# Nanobody variants against an Iodobacter ciconiae monooxygenase

Target, antibiotic biosynthesis monooxygenase (possibly one domain of it): MVGPVSPPPSNSNKHRPHTMSMYIFATLESLPHTVEEVRAVLRNMAVSSRQEPGCLHYQLLQSAEQPTLLHVFEEYKDAESISAHQASPHYQNYRQIISDKLARQPSVTIMTSLLTDRSGH

Starting nanobody (VHH): QVQLQESGGGLVQAGGSLRLSCAASGRTFGILAMAWFRQTPGKEREFVAAIGWSTGSTLYADSVKGRLTISRGNAKNTVSLQMNVLKPDDTAVYYCAALVSRDGQLTNYWGQGTQVTVSS

Backbone model:
């Protein structure tokens, strides 16, 4: 991993670590007969997740070639925001509902940004 | 493969303080964050606070800002929740959680919980 970009703070004895956004790319494969149900569950997850203060981006995608293959692209401001997300009531409910509707365990990749977002206005 | 043990709960009068602690053991590599949640009977589990493991950055629920403080504990792989100016509404079972990334998977591990009771 290319290390996080941390400009030096003005105080020589203390550095508050800055984190770059953390990104998640998840892939889910539904069973042939559960595609619509999985899409509906994931749509509800997107609505709730986008309300989280630490969730900066949440996109739900479907493979154009394989309709049972669904992807989620997520951006969180830091790791503790991911912790809050995965422990949220909406995430816990999603895990319960989806558990018997997938062909295999979801694939999850966690990544950091190589480019730093501009701060503020 | 991560075991979490909470301690420090108990009975305290309103306005008082408690310090909760949580120790992670077992296969503890890959911890990204540790967090505290709480649950009252008949309600869903509520986020309280989290701390990023590598950065020390913190995140708090609005309901607890200014009264509760999450920090790394003195012992390896521990987190603490300092609870000040406690109110009866803070009565709950407090759960420790650890967010772990391993082999491309994110997993939350949960402790058994510790009861905090705040009396009038």
């Amino acid at each position: 991993m290319v290390g996080p970009v941390s400009p030096p703070p003005s105080n020589s004895n203390k550095h508050r670590p800055h984190t770059m956004s953390m990104y998640i790319f998840a892939t889910l494969e539904s069973l042939p007969h559960t595609v619509e149900e999985v899409r509906a569950v994931l749509r509800n997850m997107a609505v709730s997740s986008r309300q989280e203060p630490g969730c900066l981006h949440y996109q739900l995608l479907q493979s154009a070639e394989q309709p049972t293959l669904l992807h989620v692209f997520e951006e969180y401001k830091d790791a503790e925001s991911i912790s809050a997300h995965q422990a949220s009531p909406h995430y816990q409910n999603y895990r319960q509902i989806i558990s018997d509707k997938l062909a295999r365990q979801p694939s999850v990749t966690i990544m950091t940004s190589l480019l730093t977002d501009r701060s503020g206005h | 493969q991560v075991q979490l043990q909470e301690s420090g709960g108990g009975l305290v009068q309103a306005g008082g303080s408690l310090r909760l602690s949580c120790a992670a053991s077992g296969r503890t590599f890959g911890i990204l964050a540790m967090a505290w949640f709480r649950q009252t009977p008949g309600k869903e589990r509520e986020f309280v606070a989290a701390i990023g493991w590598s950065t020390g950055s913190t995140l708090y629920a609005d309901s607890v800002k200014g009264r509760l403080t999450i920090s790394r504990g003195n012992a390896k792989n521990t987190v603490s929740l300092q609870m000040n100016v406690l109110k009866p509404d803070d009565t709950a079972v407090y759960y420790c959680a650890a967010l772990v990334s391993r082999d491309g998977q994110l997993t939350n591990y949960w402790g058994q919980g510790t009861q905090v009771t705040v009396s009038s």

The target site combined helical residues from A79 to P89, strand residues M22, I24 and S107 to I110, and loop residues P17, T19, K77, D78, Q105 and P106. Numbering runs sequentially along each chain, with no antibody scheme applied.

All structures and binding changes came from a structure prediction model's assessment of each variant's interface, and none was measured. Each trial changed the nanobody's best version so far, called the baseline.

## Trial 1: S57T+G104Y

S57 lay in CDR2 and G104 in CDR3. Their contacts were unknown because the starting design could not be placed reliably on the target. Predicted affinity after S57T+G104Y stood far above the start's, and this became the baseline.

T57 hydrogen-bonded to target E80, and Y104 paired backbone to backbone with target V108. Replacing a flexible glycine may have steadied CDR3 against the strand, though neither change was tested alone.

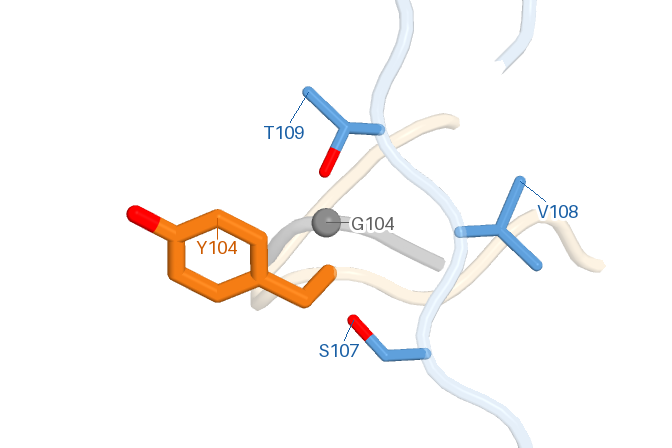
G104Y beside target S107, V108 and T109, with the old side chain gray, the new one orange and target residues blue. The close-ups each come from a single predicted structure, whose polar contacts are dashed; a bond that most other predictions lack is treated as absent in the text.

## Trial 2: A33R+S101M+N108Y

A33 in CDR1 packed on target A79. In CDR3, S101 rested on target I110 and N108 hydrogen-bonded to target Q86. In silico, the variant's affinity declined steeply relative to the baseline.

No reliable pose emerged. All three side chains grew, and arginine may have been too bulky for alanine's place against the helix.

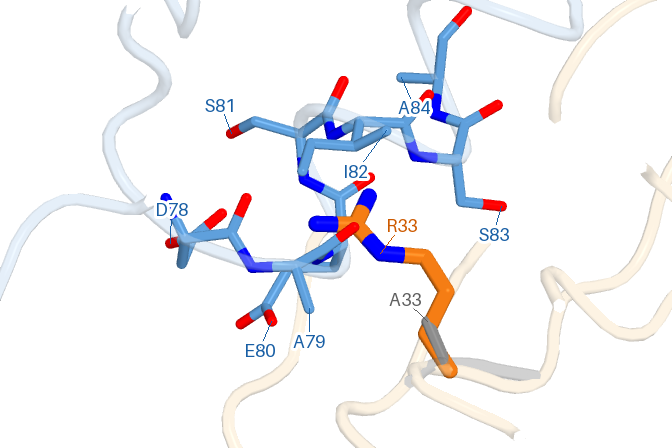
A33R overlaid on the earlier pose, with target D78 to A84.

## Trial 3: T57R+N108M

T57 and N108 had hydrogen-bonded to target E80 and Q86, respectively. The pair of changes was predicted to destabilize the complex severely.

The model could not settle on a placement. Arginine can pair with glutamate but may have been too long here, while methionine lacked asparagine's hydrogen-bonding amide.

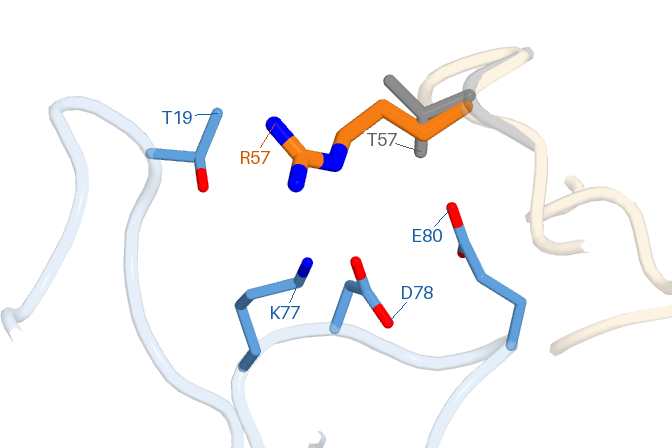
T57R overlaid on the earlier pose, with target T19, K77, D78 and E80.

## Trial 4: I51R+Q105S

I51 in CDR2 only grazed target E80. The nanobody's Q105, in CDR3, packed on and hydrogen-bonded to the target's own Q105, and also bonded to the target P106 backbone. The variant's modelled engagement with the target likely faded, and the baseline stayed.

R51 still only grazed E80, and S105 merely brushed target V108. Serine was probably too short to reach glutamine's partners.

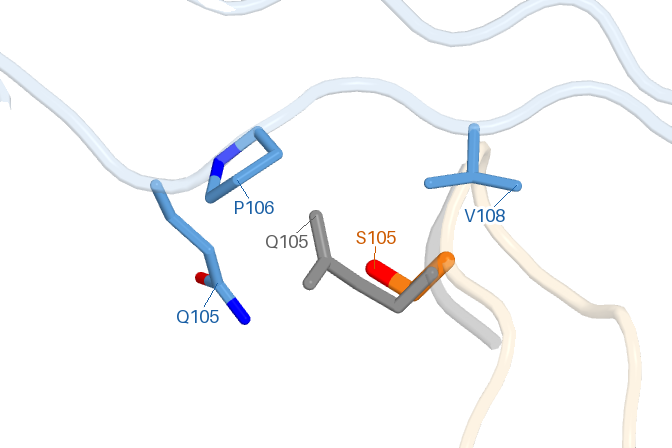
Q105S with target Q105, P106 and V108.

## Trial 5: S101Y+Y104R

S101 had packed on target I110, and Y104 had paired with the target V108 backbone. With S101Y+Y104R in place, the target was predicted to be engaged better than by the baseline, and both changes were carried forward.

Y101 packed on target V108 and I110 and hydrogen-bonded to the V108 backbone. R104 kept the backbone pairing and added a bond to target T109. Framework W110 gained packing on target A87, while nanobody L32 loosened from I110. A ring covering hydrophobic strand residues, together with new polar contacts, plausibly explained the gain.

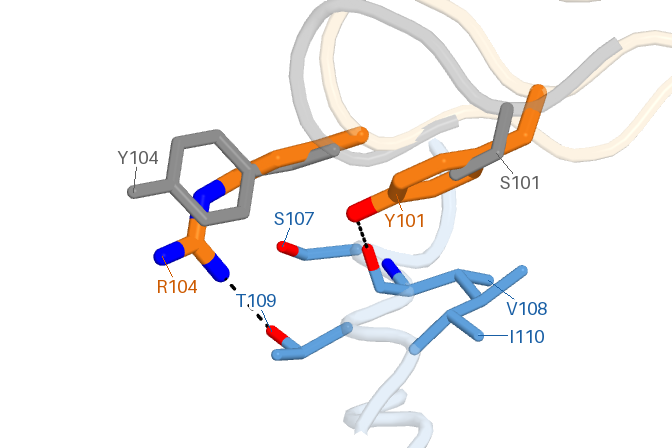
Y104R and S101Y with target S107 to I110.

## Trial 6: G52S+T57S+R104N

In CDR2, the G52 backbone and T57 both hydrogen-bonded to target E80, while R104 bonded to target V108 and T109. Computed affinity after these changes stood far below the baseline's.

S52 only skimmed target A79 and E80, without the backbone bond. S57 kept its bond, and N104 held V108 but lost T109. Position 52 may have needed glycine's compactness to approach E80.

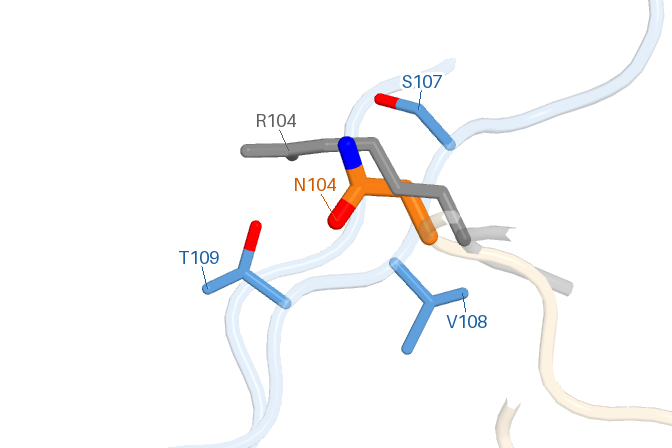
R104N with target S107, V108 and T109.

## Trial 7: L32I+L59I

L32 in CDR1 lightly touched target M22, A79 and I110, and L59 in CDR2 packed on target E80. In silico, affinity fell sharply relative to the baseline.

I32 brushed only I110, and I59 still packed on E80. Such small contact differences did not explain the size of the drop.

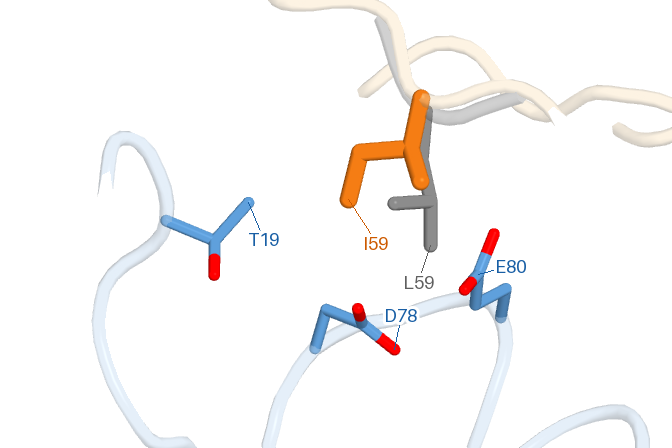
L59I with target T19, D78 and E80, the old binder overlaid on the new pose.

## Trial 8: T57N+L106V

T57 hydrogen-bonded to target E80, and L106 in CDR3 packed on target Q86 and I110. The computed outcome was a strongly destabilized complex.

No dependable pose remained. Valine may have been too short to span helix and strand, or asparagine may have altered the bonding geometry at E80.

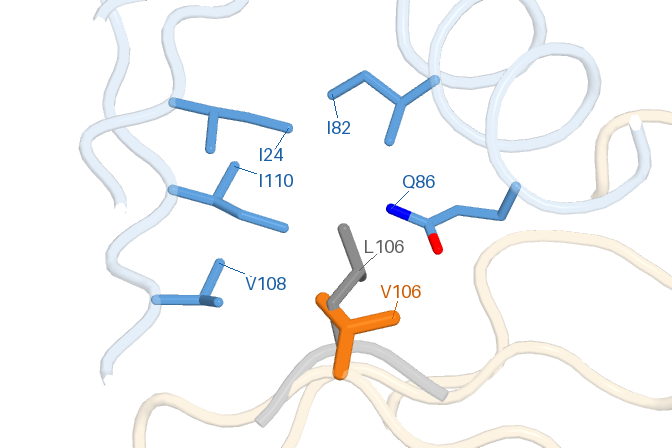
L106V with target I24, I82, Q86, V108 and I110.

## Trial 9: A33S+R104N+Q105E

A33 packed on target A79, R104 bonded to target V108 and T109, and nanobody Q105 contacted target Q105 and P106. Predicted engagement likely weakened against the baseline.

S33 kept its packing and added a hydrogen bond to target S83. N104 again lost T109, and E105 only grazed target Q105 and V108. Glutamate cannot donate hydrogen bonds as glutamine does, and the CDR3 losses probably outweighed the new bond.

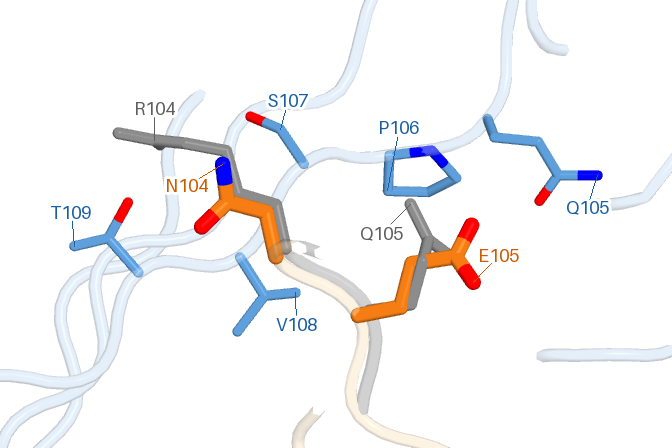
R104N and Q105E with target Q105 to T109.

## Trial 10: L32R+A50R

L32 made glancing contact with target M22, A79 and I110, while A50 in CDR2 packed on target E80. With both arginines in place, the target was engaged far worse in the model than by the baseline.

The variant had no trustworthy placement. Despite E80's complementary charge, arginine at 50 may have crowded the helix.

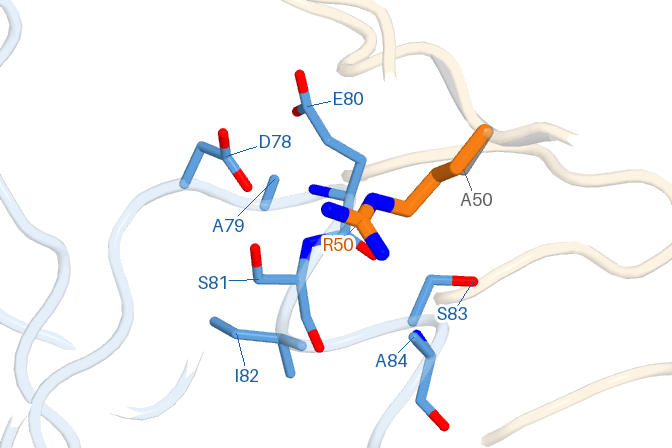
A50R overlaid on the earlier pose, with target D78 to A84.

## Trial 11: T57H+L59H

T57 hydrogen-bonded to target E80 and L59 packed on it. Predicted affinity after T57H+L59H stood far below the baseline's.

H59 still packed on E80, but H57 scarcely reached it, and the nanobody's T58 lost its backbone bond there. Nanobody F47 and L99 lost packing on target A84 and Q86, respectively, although L106 gained packing on target I82 and a backbone bond to Q86. The rings may have shifted CDR2 out of position.

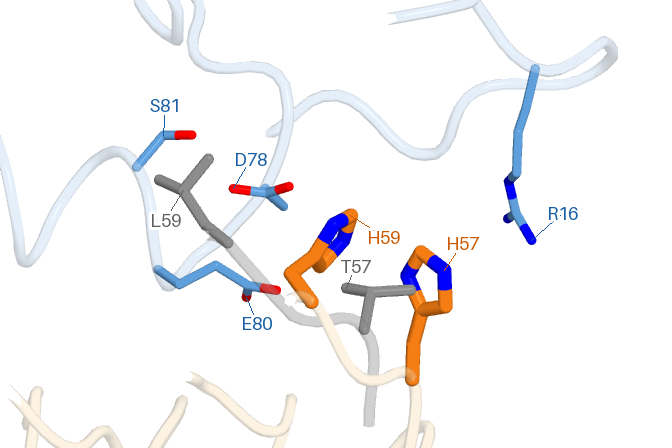
L59H and T57H with target R16, D78, E80 and S81.

## Trial 12: L59K+Y101L

L59 lay against target E80, while Y101 covered target V108 and I110 and bonded to the V108 backbone. In silico, affinity dropped far below the baseline's.

No pose was convincing. Leucine lacked tyrosine's ring and hydroxyl, and any benefit from lysine near acidic E80 could not be separated from that loss.

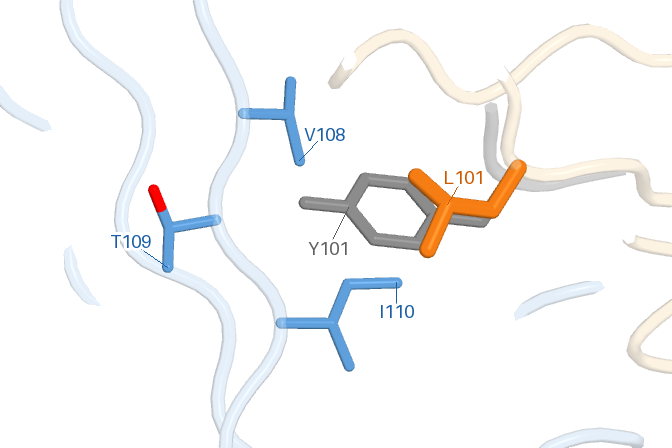
Y101L overlaid on the earlier pose, with target V108, T109 and I110.

## Trial 13: A50H+R104Y

A50 packed on target E80, and R104 bonded to target V108 and T109. The changes were predicted to destabilize the complex greatly.

The binding position became uncertain. Y104 had been accommodated in an earlier baseline, so crowding by H50 was the likelier cause.

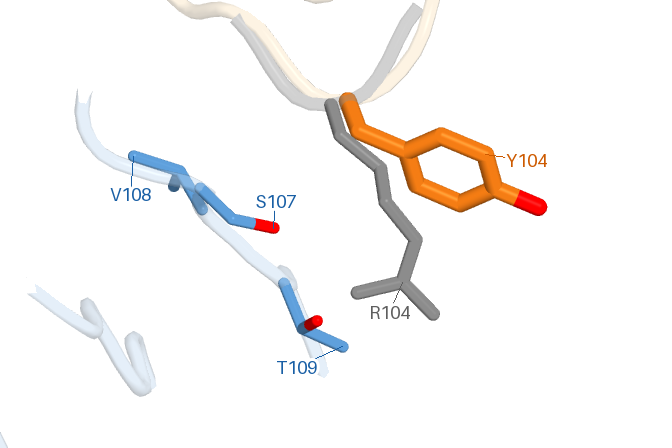
R104Y overlaid on the earlier pose, with target S107, V108 and T109.

## Trial 14: A50L+Y101K+L106P

A50 contacted target E80, Y101 target V108 and I110, and L106 target Q86 and I110. Modelled engagement likely faded drastically against the baseline.

No firm pose was found. Leucine added bulk beside the helix, lysine brought charge to a hydrophobic patch, and proline constrained the CDR3 backbone. Any of these could have been responsible.

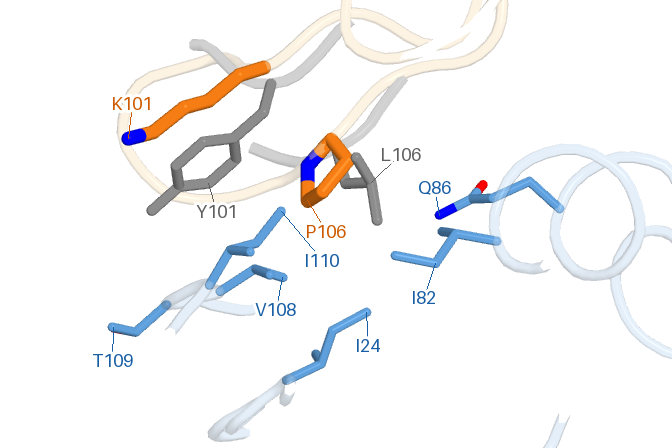
L106P and Y101K overlaid on the earlier pose, with target I24, I82, Q86 and V108 to I110.

## Trial 15: A33P+L59M+Y101N

A33 rested on target A79, L59 on target E80, and Y101 on target V108 and I110. With these changes in place, predicted engagement was far poorer than the baseline's.

The model gave no reliable arrangement. Proline may have distorted CDR1, and asparagine offered little hydrophobic surface to the strand.

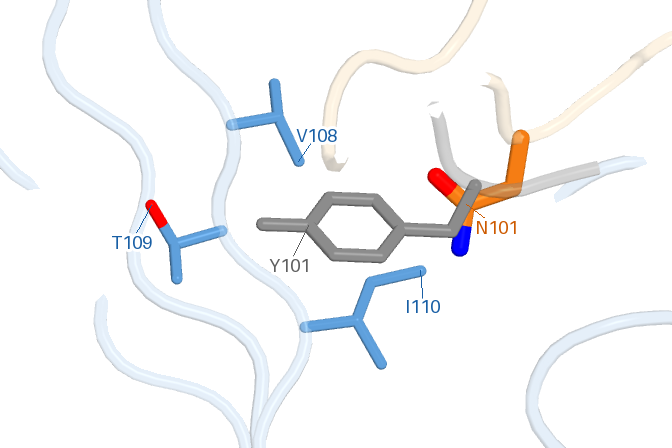
Y101N with target V108, T109 and I110.

## Trial 16: L99H+Y101P

L99 in CDR3 packed on target I82, S83 and Q86, and Y101 lay on the target strand. Computed affinity after L99H+Y101P stood far below the baseline's.

The pose was unresolved. A polar ring at 99 and proline at 101 may have disturbed the loop's packing on both helix and strand.

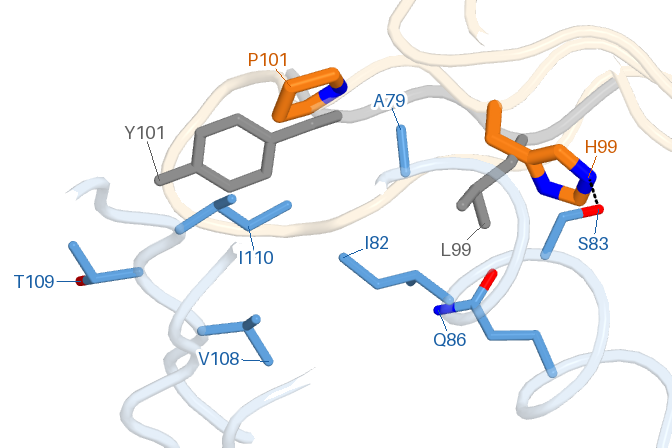
L99H and Y101P with target A79, I82, S83, Q86 and V108 to I110.

## Trial 17: Y101E+R104M

Y101 and R104 together held the target strand from V108 to I110. In silico, the variant's affinity declined heavily relative to the baseline.

No credible pose appeared. Glutamate probably suited the hydrophobic patch poorly, and methionine could not reproduce arginine's bond to target T109.

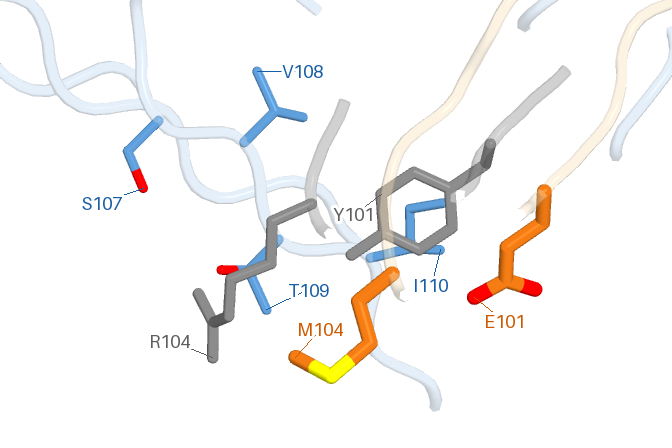
R104M and Y101E with target S107 to I110.

## Trial 18: L32E+A50G+L59R

L32 brushed target M22, A79 and I110, while A50 and L59 packed on target E80. The changes were predicted to stabilize the complex greatly, and all were kept.

R59 formed a salt bridge with target D78, hydrogen-bonded to target S81 and packed on target E80 and K77, despite the lysine's like charge. G50 only grazed E80, and E32 packed on I110. Nanobody A33, F37 and L106 gained packing on target E80, A84 and I24, respectively, while L99 left target Q86. Glycine may have let the helix sit closer while arginine anchored its acidic end, but no change was isolated.

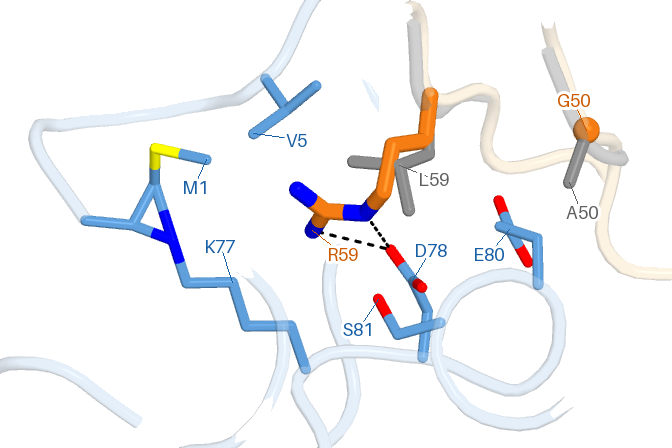
L59R and A50G with target M1, V5, K77, D78, E80 and S81, the old binder overlaid on the new pose.

## Final design

The trial 18 variant was the best overall, with a confidently modelled interface and predicted binding far above the start's. It carried L32E+A50G+S57T+L59R+S101Y+G104R.

Final sequence: QVQLQESGGGLVQAGGSLRLSCAASGRTFGIEAMAWFRQTPGKEREFVAGIGWSTGTTRYADSVKGRLTISRGNAKNTVSLQMNVLKPDDTAVYYCAALVYRDRQLTNYWGQGTQVTVSS

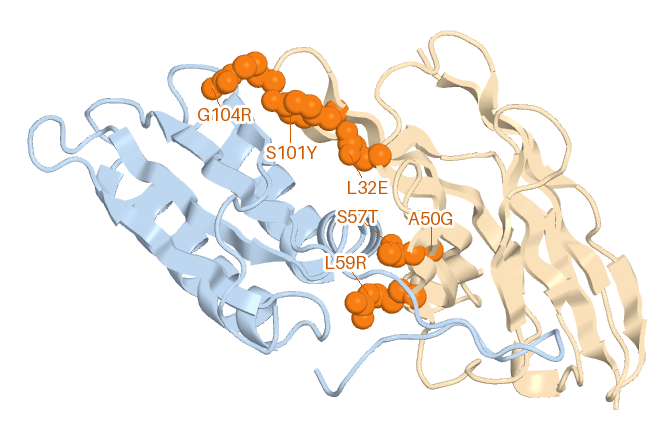
The final complex, with the target pale blue, the binder pale orange and side chains that differ from the start as orange spheres.

## What the target wants from a binder

At the target's acidic D78 and E80, the predictions favored a compact CDR2 carrying one long basic side chain. Nanobody G50 and G52 left room, T57 and the backbones of G52 and T58 bonded to E80, and R59 reached D78. Further along the helix, they favored small A33, hydrophobic L99, polar N108 for target S83 and Q86, and framework aromatics F37, F47 and W110 over target A84 and A87.

Along the target strand and its adjoining loop, they favored aromatic Y101 and aliphatic L106 over hydrophobic residues, R104 for backbone pairing and bonds to target S107 and T109, and a glutamine at nanobody position 105 to reach target Q105 and P106.

The predictions disfavored variants with bulk at nanobody positions 33, 50 or 57, prolines in the contacting loops, or replacements for Y101, Q105, L106 or N108. Because changes always came in groups, these single-position preferences remained inferences.